# Side-chain changes in an antibody Fv against CEACAM5

The target was an Ig-like C2-type domain of the human cell adhesion molecule CEACAM5.

Target sequence: PKPSISSNNSKPVEDKDAVAFTCEPEAQNTTYLWWVNGQSLPVSPRLQLSNGNRTLTLFNVTRNDARAYVCGIQNSVSANRSDPVTLD

Starting heavy (HC) and light (LC) variable domains, each numbered sequentially: VH: QVQLQQSGPRLVRPSQTLSLTCAISGDSITNEYVHWSWIRQSPSRGLEWLGRTFAYGGGGNDYAVSVKSRITVNPDTSRNQFTLQLNSVTPEDTALYYCARAGFLELKGGTLTFQYWGQGTLVTVSS VL: QSALTQPASVSGSPGQSITISCTGTSSDVVSLNWLNWYQQHPDKAPKVLLYEVSKRPSGVSSRFSGSKSGNTASLTISGLQAEDQADYHCSSEDFFFKPVFGGGTKLTVL

Backbone model:
């Protein structure tokens, strides 16, 4: 099954809003992974993982966060990635 | 306008380290929207991506599994360049080596596309 | 072995249309929706020909078109010309966004 990304704010206000992306669906015994523009998620206080790495929250979004976000699910037998989601 | 200029030795002995440099003009190694890669090409294996460095989020690297134990790709911000180091080489590492910049051709993302390539450096590994 | 399989060679005559295939493994590693094509003339670096299966960058002739069906992407060159003689590489990414290239196809124009 191919995951999808849901967002709590598809049109955030620059320098004021936070955005939370959730990788759907929730599944047991899976690893959740995130990429931004095809690279591994950086370690940053503005980019936080929660909910067992299923949720990625971006604080104080800027124009530099107008990037392609992808999540993936992986278990012992398979792996699949979402289509990218971009911020406006 | 973006240009990648490669340099480094063309002959390397087995068990030594292959080192190549890619100098960047028309862009910056600190560009957070692109990836800087090394790719090699041989008649037997065709094009083979080896690894990359990127600047976003304080920087990072990704490497091909086949060379992960032997490869390092380092940026050098003061000289606007990046390097390949491949340790413990064997004749199987003989190839034409390219550096390349990958980015998205559309704003919404998708697949990284190698739009800019260096001139290539043929490296021979032999005694 | 590469997750993308191309024929080793293809040939055609000037004016003909030819097709080069790129076949992926059964969807677990590489998405064909994001497949790129590169053209490489002798002693030169590859050049982007198509991206996202069928999209052409600025400056690429409309004689080059792309499609996919099932697990195979296709590059079609219409009105074949001598300068089309080159190597052609398909490329996509694995699950971890690591690039994967096909083995390459040598096109000969006779």

Nothing was measured experimentally; all structures and binding effects were computational predictions.

Step 1. HC histidine 35 was changed to threonine, and LC phenylalanine 95 to tyrosine. The variant was predicted to bind less tightly than its parent, the starting design. HC His35 had hydrogen-bonded to the backbone of target Asn37 and rested against Gly38. LC Phe95 had nestled among target Leu33, Trp35, Gly72, Gln74, Ala79, Asn80 and Arg81. Threonine may have been too short, or the tyrosine hydroxyl hard to bury, but the variant could not be placed reliably enough to tell. Neither change was kept.

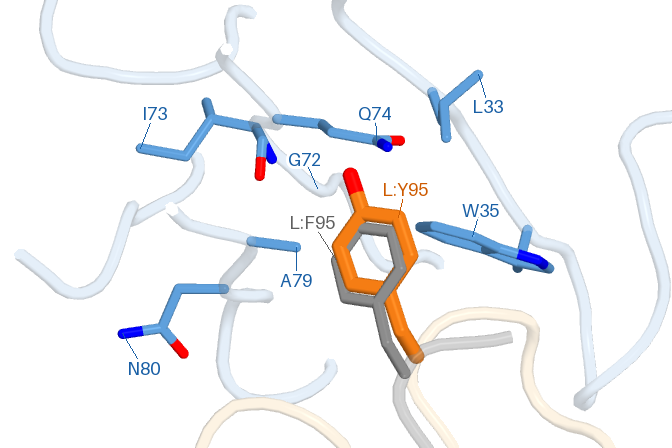
LC phenylalanine 95 (old side chain, gray) to tyrosine (new, orange), with target residues in blue, including Leu33, Trp35 and Gln74. Each close-up shows one of several predicted models, with close polar atoms joined by dashes; the text follows the consensus of the predictions, so the two can differ.

Step 2. HC tyrosine 33 to phenylalanine, HC leucine 112 to phenylalanine and LC phenylalanine 97 to lysine were tried together. Set against the parent, this variant had inferior predicted binding and was dropped. HC Tyr33 had hydrogen-bonded to target Asn64, HC Leu112 had only grazed the target, and LC Phe97 had covered target Trp35, Gly38, Val70 and Arg81. The new geometry was uncertain. Plausible costs were the lost tyrosine hydroxyl and a positive charge facing a largely nonpolar patch beside an arginine.

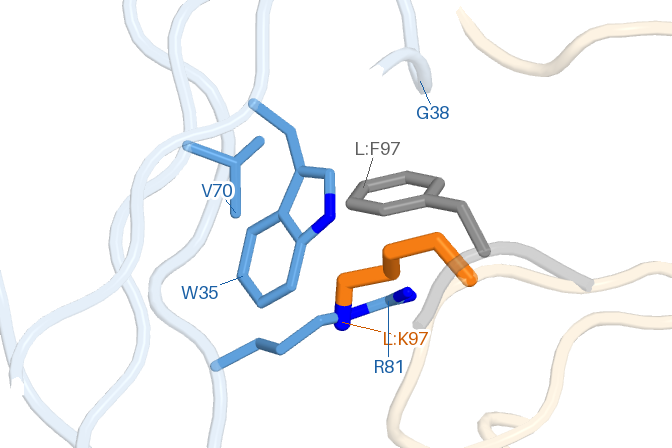
LC phenylalanine 97 to lysine, overlaid on the parent's pose, with target Trp35, Gly38, Val70 and Arg81.

Step 3. Changing HC glycine 109 to serine, in CDR-H3, made the antibody bind far better in the prediction. The glycine had brushed target Ala68, and the serine touched target Pro84 just as lightly, so the contacts did not explain the gain. Serine allows fewer backbone conformations than glycine and may have steadied the loop. This variant became the parent.

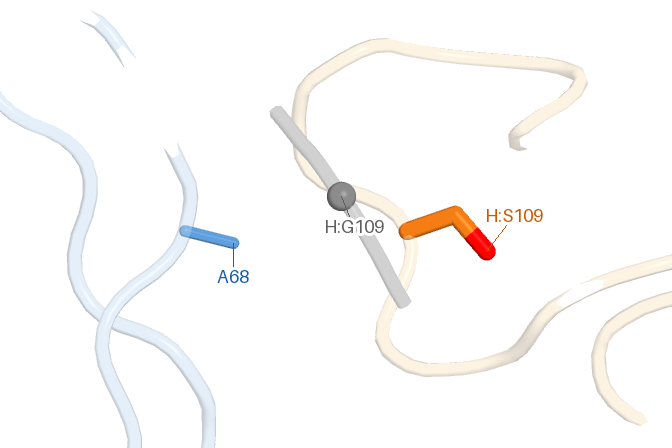
HC glycine 109 to serine, with target Ala68.

Step 4. Carrying LC aspartate 28 to asparagine and LC phenylalanine 97 to proline, the antibody was expected to be a far weaker binder than the parent. LC Asp28 had merely skirted target Val77, Ser78 and Ala79, whereas LC Phe97 had lain against the patch around target Trp35. No dependable model of the complex emerged. Proline, which removes the aromatic ring and constrains the backbone, seemed the likelier cause. The parent was retained.

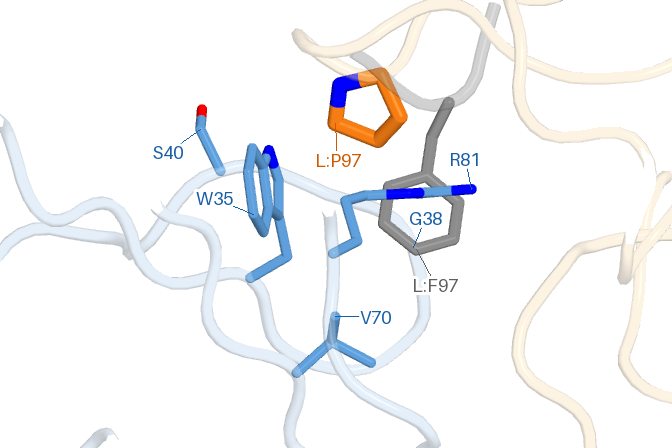
LC phenylalanine 97 to proline, with target Trp35, Gly38, Ser40, Val70 and Arg81.

Step 5. With LC asparagine 33 changed to leucine and LC phenylalanine 97 to aspartate, the complex was computed to be much less tight than the parent's. LC Asn33 had made only glancing contact with target Lys2, and the new contacts could not be assigned with confidence. Although aspartate might in principle pair with target Arg81, a small charged group was probably a poor replacement for a ring covering target Trp35 and Val70. Both changes were discarded.

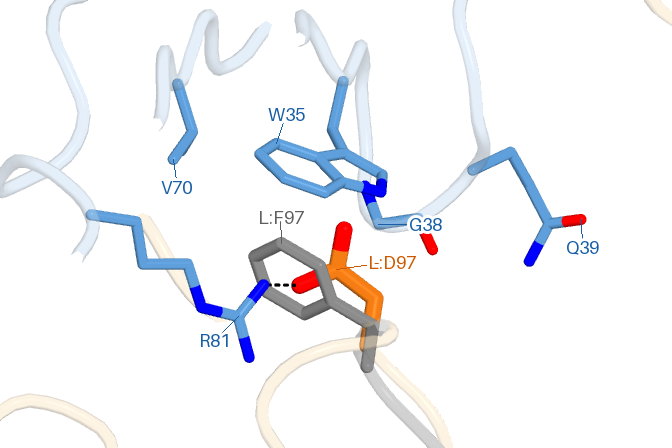
LC phenylalanine 97 to aspartate, with target Trp35, Gly38, Gln39, Val70 and Arg81.

Step 6. LC phenylalanine 95 to isoleucine was compared with the parent on its own, and its predicted binding was far inferior. The phenylalanine had spanned the target surface from Leu33 and Trp35 to Arg81, with a backbone hydrogen bond to that arginine. The variant found no convincing placement and was dropped. Hydrophobicity alone was apparently insufficient here, perhaps because a shorter, branched side chain could not match a flat ring.

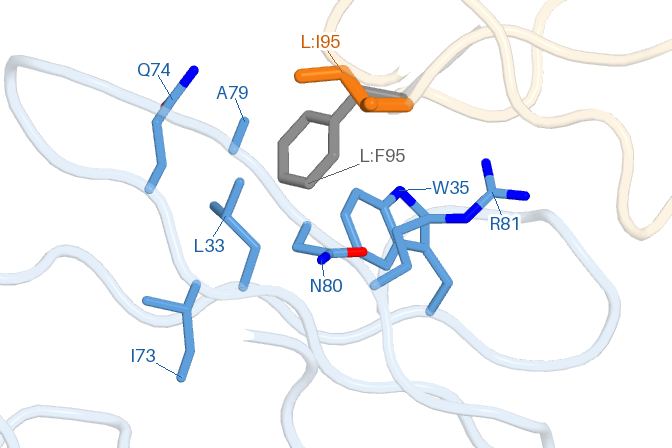
LC phenylalanine 95 to isoleucine, overlaid on the parent's pose, with target residues including Leu33, Trp35 and Arg81.

Step 7. Changing HC tyrosine 56 to histidine and LC phenylalanine 95 to tryptophan made predicted binding worse. HC Tyr56 had leaned on target Val36, Gln39, Pro42 and Arg67, while histidine held no consistent contact. LC Trp95 still met target Ala79, Asn80 and Arg81, but lost the rest of the site and the backbone hydrogen bond, suggesting that the larger ring fitted poorly. New HC contacts with target Asn37 and Ala68 evidently did not compensate, and the parent stayed.

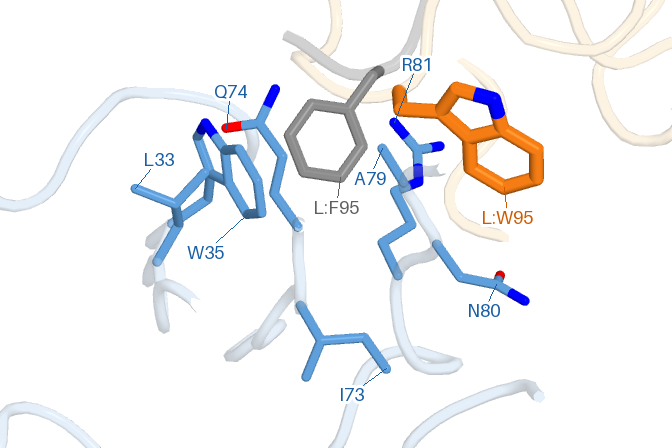
LC phenylalanine 95 to tryptophan, with target residues including Trp35, Ala79, Asn80 and Arg81.

Step 8. Carrying HC phenylalanine 54 to serine and LC tryptophan 34 to phenylalanine, the antibody was predicted to be a stronger binder than the parent. HC Ser54 lay against target Gln39, as the ring had. LC Phe34 gave up tryptophan's contact with target Pro84 and scarcely reached Arg81. Elsewhere, HC Phe104 gained contact with target Ala68, and LC Val30 with target Arg81. The smaller side chains may have let neighbouring residues settle closer, though neither change was tested alone. Both were carried forward.

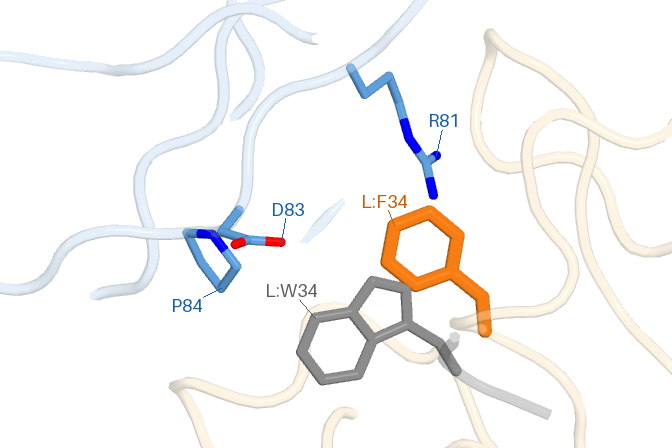
LC tryptophan 34 to phenylalanine, with target Arg81, Asp83 and Pro84.

Step 9. This step combined HC tyrosine 33 to tryptophan, HC glycine 110 to glutamate and LC phenylalanine 34 to tyrosine. The modelled complex was about as tight as the parent's. HC Trp33 added target Asn64 to the existing Arg67 contact, HC Glu110 pressed on target Pro84 where glycine had barely reached, and LC Tyr34 made no lasting contact. Hydrogen bonds appeared elsewhere, but the salt bridge from HC Glu32 to target Arg67 and some packing disappeared. Gains and losses seemed to cancel, and the parent was kept.

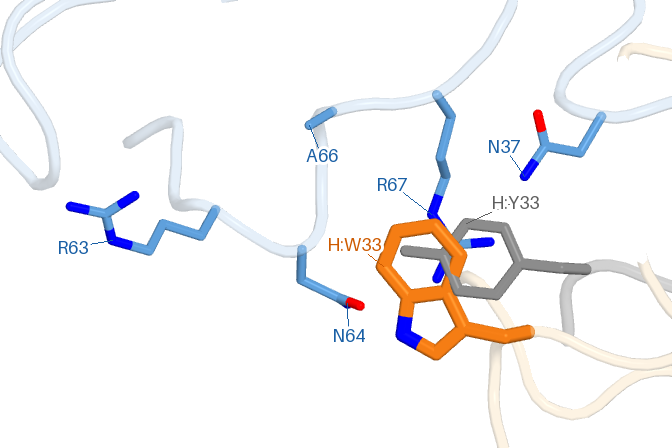
HC tyrosine 33 to tryptophan, with target Asn37, Arg63, Asn64, Ala66 and Arg67.

Step 10. A variant with LC phenylalanine 34 to aspartate and LC aspartate 94 to glutamine was set against the parent, and its computed binding was inferior. LC Asp34 turned a faint contact with target Arg81 into a salt bridge, and LC Gln94 preserved the backbone hydrogen bond to that residue. These contacts did not account for the decline. One possibility was that, with LC Glu93 already paired to the arginine, another carboxylate did not repay the cost of shedding its water. Neither change was kept.

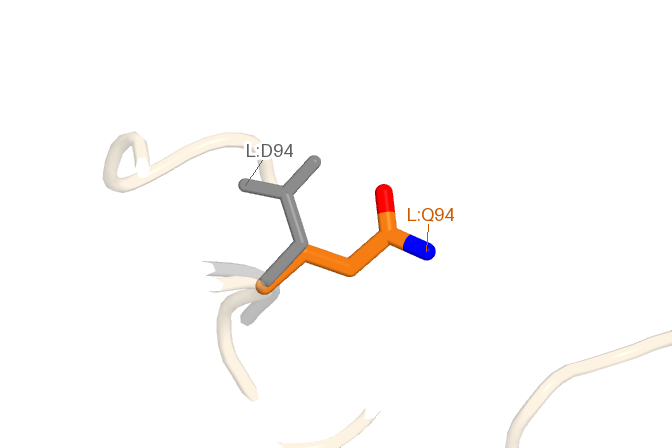
LC aspartate 94 to glutamine, with no target residue near enough to be drawn.

Step 11. Changing HC glycine 60 to arginine, LC asparagine 33 to aspartate and LC phenylalanine 34 to tyrosine made predicted binding better. Where glycine had made no stable contact, HC Arg60 stretched along target Gln39 and Pro42, hydrogen-bonding to the backbones of Ser40 and Leu41 and to the Ser40 side chain. LC Asp33 converted a slight touch on target Lys2 into a salt bridge, and LC Tyr34 settled against target Arg81. HC His35 also gained a hydrogen bond to target Gln39. Any of these could have contributed, and all three changes passed into the new parent.

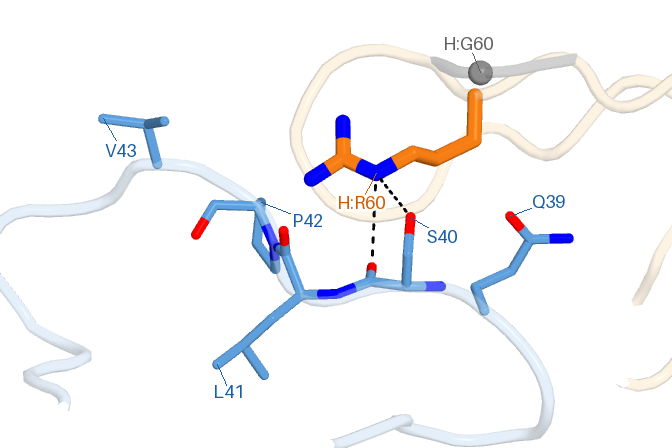
HC glycine 60 to arginine, with target Gln39, Ser40, Leu41, Pro42 and Val43.

Step 12. Carrying HC tyrosine 33 to tryptophan, HC arginine 60 to tyrosine and LC phenylalanine 97 to tyrosine, the antibody was expected to bind much like the parent. HC Tyr60 kept only the contact with target Gln39, while HC Trp33 extended from target Arg67 to Asn64 and Ala66, perhaps offsetting that loss. LC Tyr97 covered the same target residues as phenylalanine, suggesting that this site tolerated a hydroxyl on the ring. The parent was unchanged.

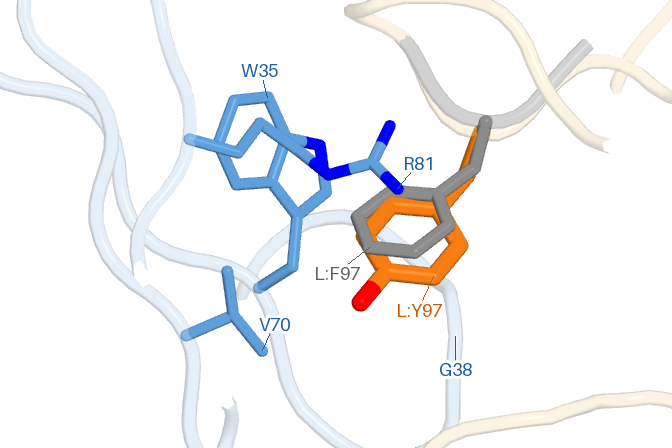
LC phenylalanine 97 to tyrosine, with target Trp35, Gly38, Val70 and Arg81.

Step 13. With HC leucine 107 changed to aspartate and LC phenylalanine 95 to isoleucine, the complex was predicted to be far less tight than the parent's. HC Asp107 retained little of leucine's contact with target Thr86. Of the broad surface that phenylalanine had covered, LC Ile95 reached only target Ala79. Given step 6, isoleucine probably explained much of the loss, leaving the aspartate's effect unclear. Both changes were dropped.

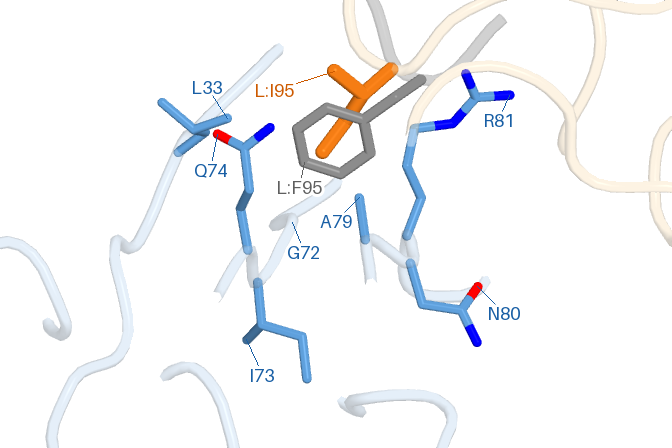
LC phenylalanine 95 to isoleucine, with target residues including Leu33, Gln74, Ala79 and Arg81.

Step 14. HC serine 54 to aspartate was paired with LC tyrosine 34 to glutamate. Beside the parent, the variant showed inferior predicted binding and was set aside. HC Asp54 added a hydrogen bond to the contact with target Gln39, and LC Glu34 replaced ring packing against target Arg81 with a salt bridge. As in step 10, attractive-looking polar contacts accompanied a decline, possibly because the new charges were costly to remove from water.

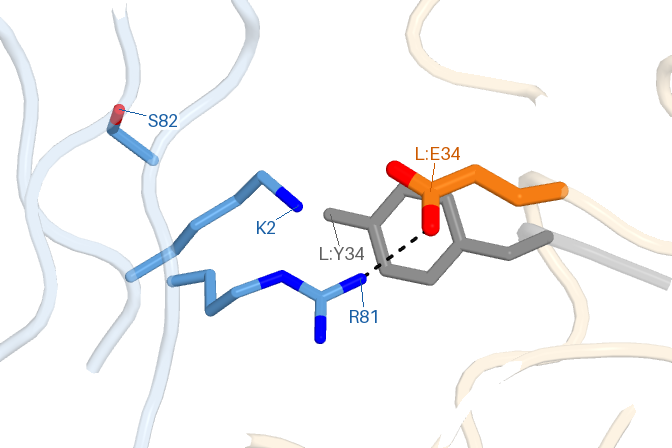
LC tyrosine 34 to glutamate, with target Lys2, Arg81 and Ser82.

Step 15. Changing HC arginine 60 to leucine and LC phenylalanine 97 to valine made computed binding worse. HC Leu60 touched target Gln39 but lost Pro42 and arginine's hydrogen bonds. LC Val97 kept target Trp35, Gly38 and Arg81 but fell short of Val70. A similar loss at HC position 60 had been tolerated in step 12, which cast some suspicion on the valine without isolating it. The parent was retained.

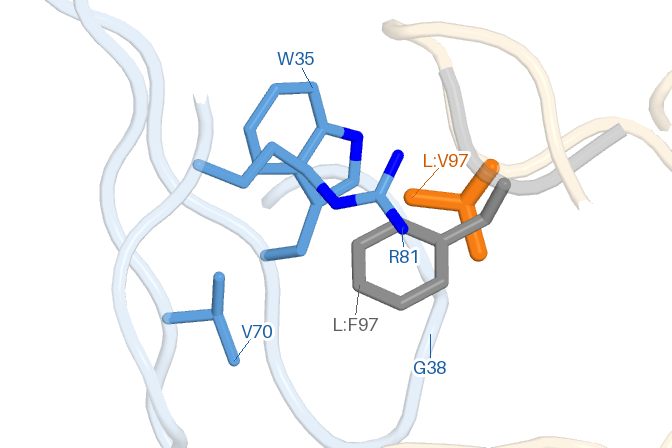
LC phenylalanine 97 to valine, with target Trp35, Gly38, Val70 and Arg81.

Step 16. Carrying HC serine 54 to tyrosine, HC glycine 57 to tyrosine and HC arginine 60 to lysine, the antibody was predicted to bind about as well as the parent. HC Tyr54 maintained contact with target Gln39. HC Tyr57, replacing a glycine that had grazed target Pro42, made no persistent contact, and neither did HC Lys60. New contacts from HC Glu32 to target Asn37 and from HC Leu107 to target Ala68 may have made up for arginine's lost network. The changes were not adopted.

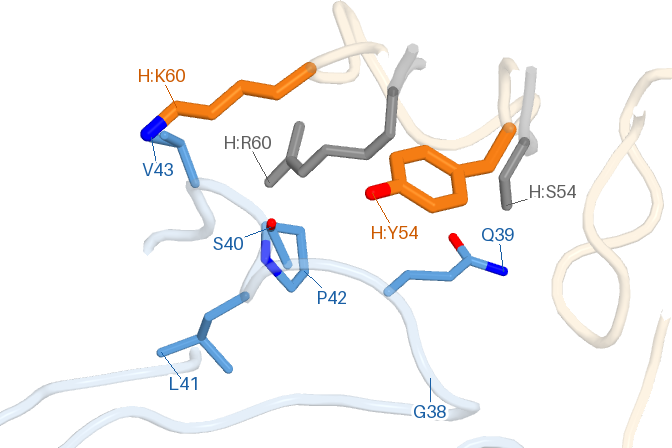
HC arginine 60 to lysine and HC serine 54 to tyrosine, with target Gly38 through Val43.

The best design overall came from step 11 and was predicted to bind far better than the start, with moderate confidence in its modelled interface. It differed from the start by HC Ser54, Arg60 and Ser109, and LC Asp33 and Tyr34.

Final sequence: VH: QVQLQQSGPRLVRPSQTLSLTCAISGDSITNEYVHWSWIRQSPSRGLEWLGRTSAYGGGRNDYAVSVKSRITVNPDTSRNQFTLQLNSVTPEDTALYYCARAGFLELKSGTLTFQYWGQGTLVTVSS VL: QSALTQPASVSGSPGQSITISCTGTSSDVVSLDYLNWYQQHPDKAPKVLLYEVSKRPSGVSSRFSGSKSGNTASLTISGLQAEDQADYHCSSEDFFFKPVFGGGTKLTVL

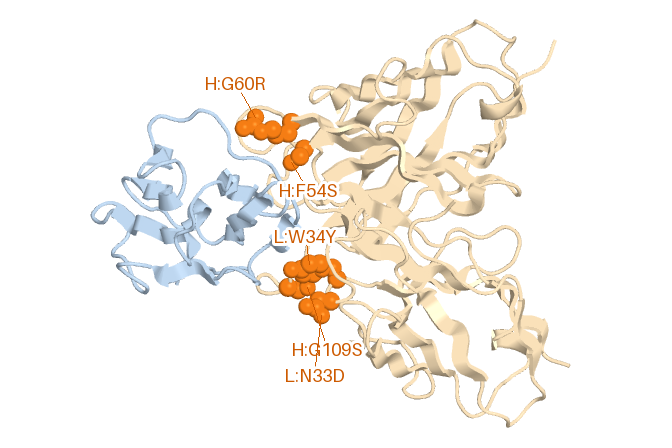
The whole final complex, with the target pale blue, the antibody pale orange and side chains that differ from the start as orange spheres.

Against this target, the predictions favored two aromatic rings in CDR-L3, lying on the strand surface around target Trp35 and Arg81. LC position 95 did best with phenylalanine: isoleucine alone caused a large predicted loss, and variants containing tyrosine or tryptophan also fell behind. LC position 97 appeared to accept phenylalanine or tyrosine, while every variant with lysine, aspartate, proline or valine there fared worse, though always alongside other changes.

Around that core, the favored design paired acids with separate basic residues: HC Glu32 with target Arg67, LC Asp33 with target Lys2, and LC Glu93 with target Arg81. HC His35, Tyr56 and Arg60 supplied hydrogen bonds and packing along target Val36 to Pro42, although the arginine was replaceable in some combinations. Serine at HC position 109 was the only gain traced to a single change, despite hardly touching the target.

The predictions thus favored preserving the CDR-L3 rings, keeping HC Ser109, and using phenylalanine or tyrosine at LC position 34. They argued for avoiding an acid at that last position, where both variants that formed an extra salt bridge to target Arg81 ranked below their parents.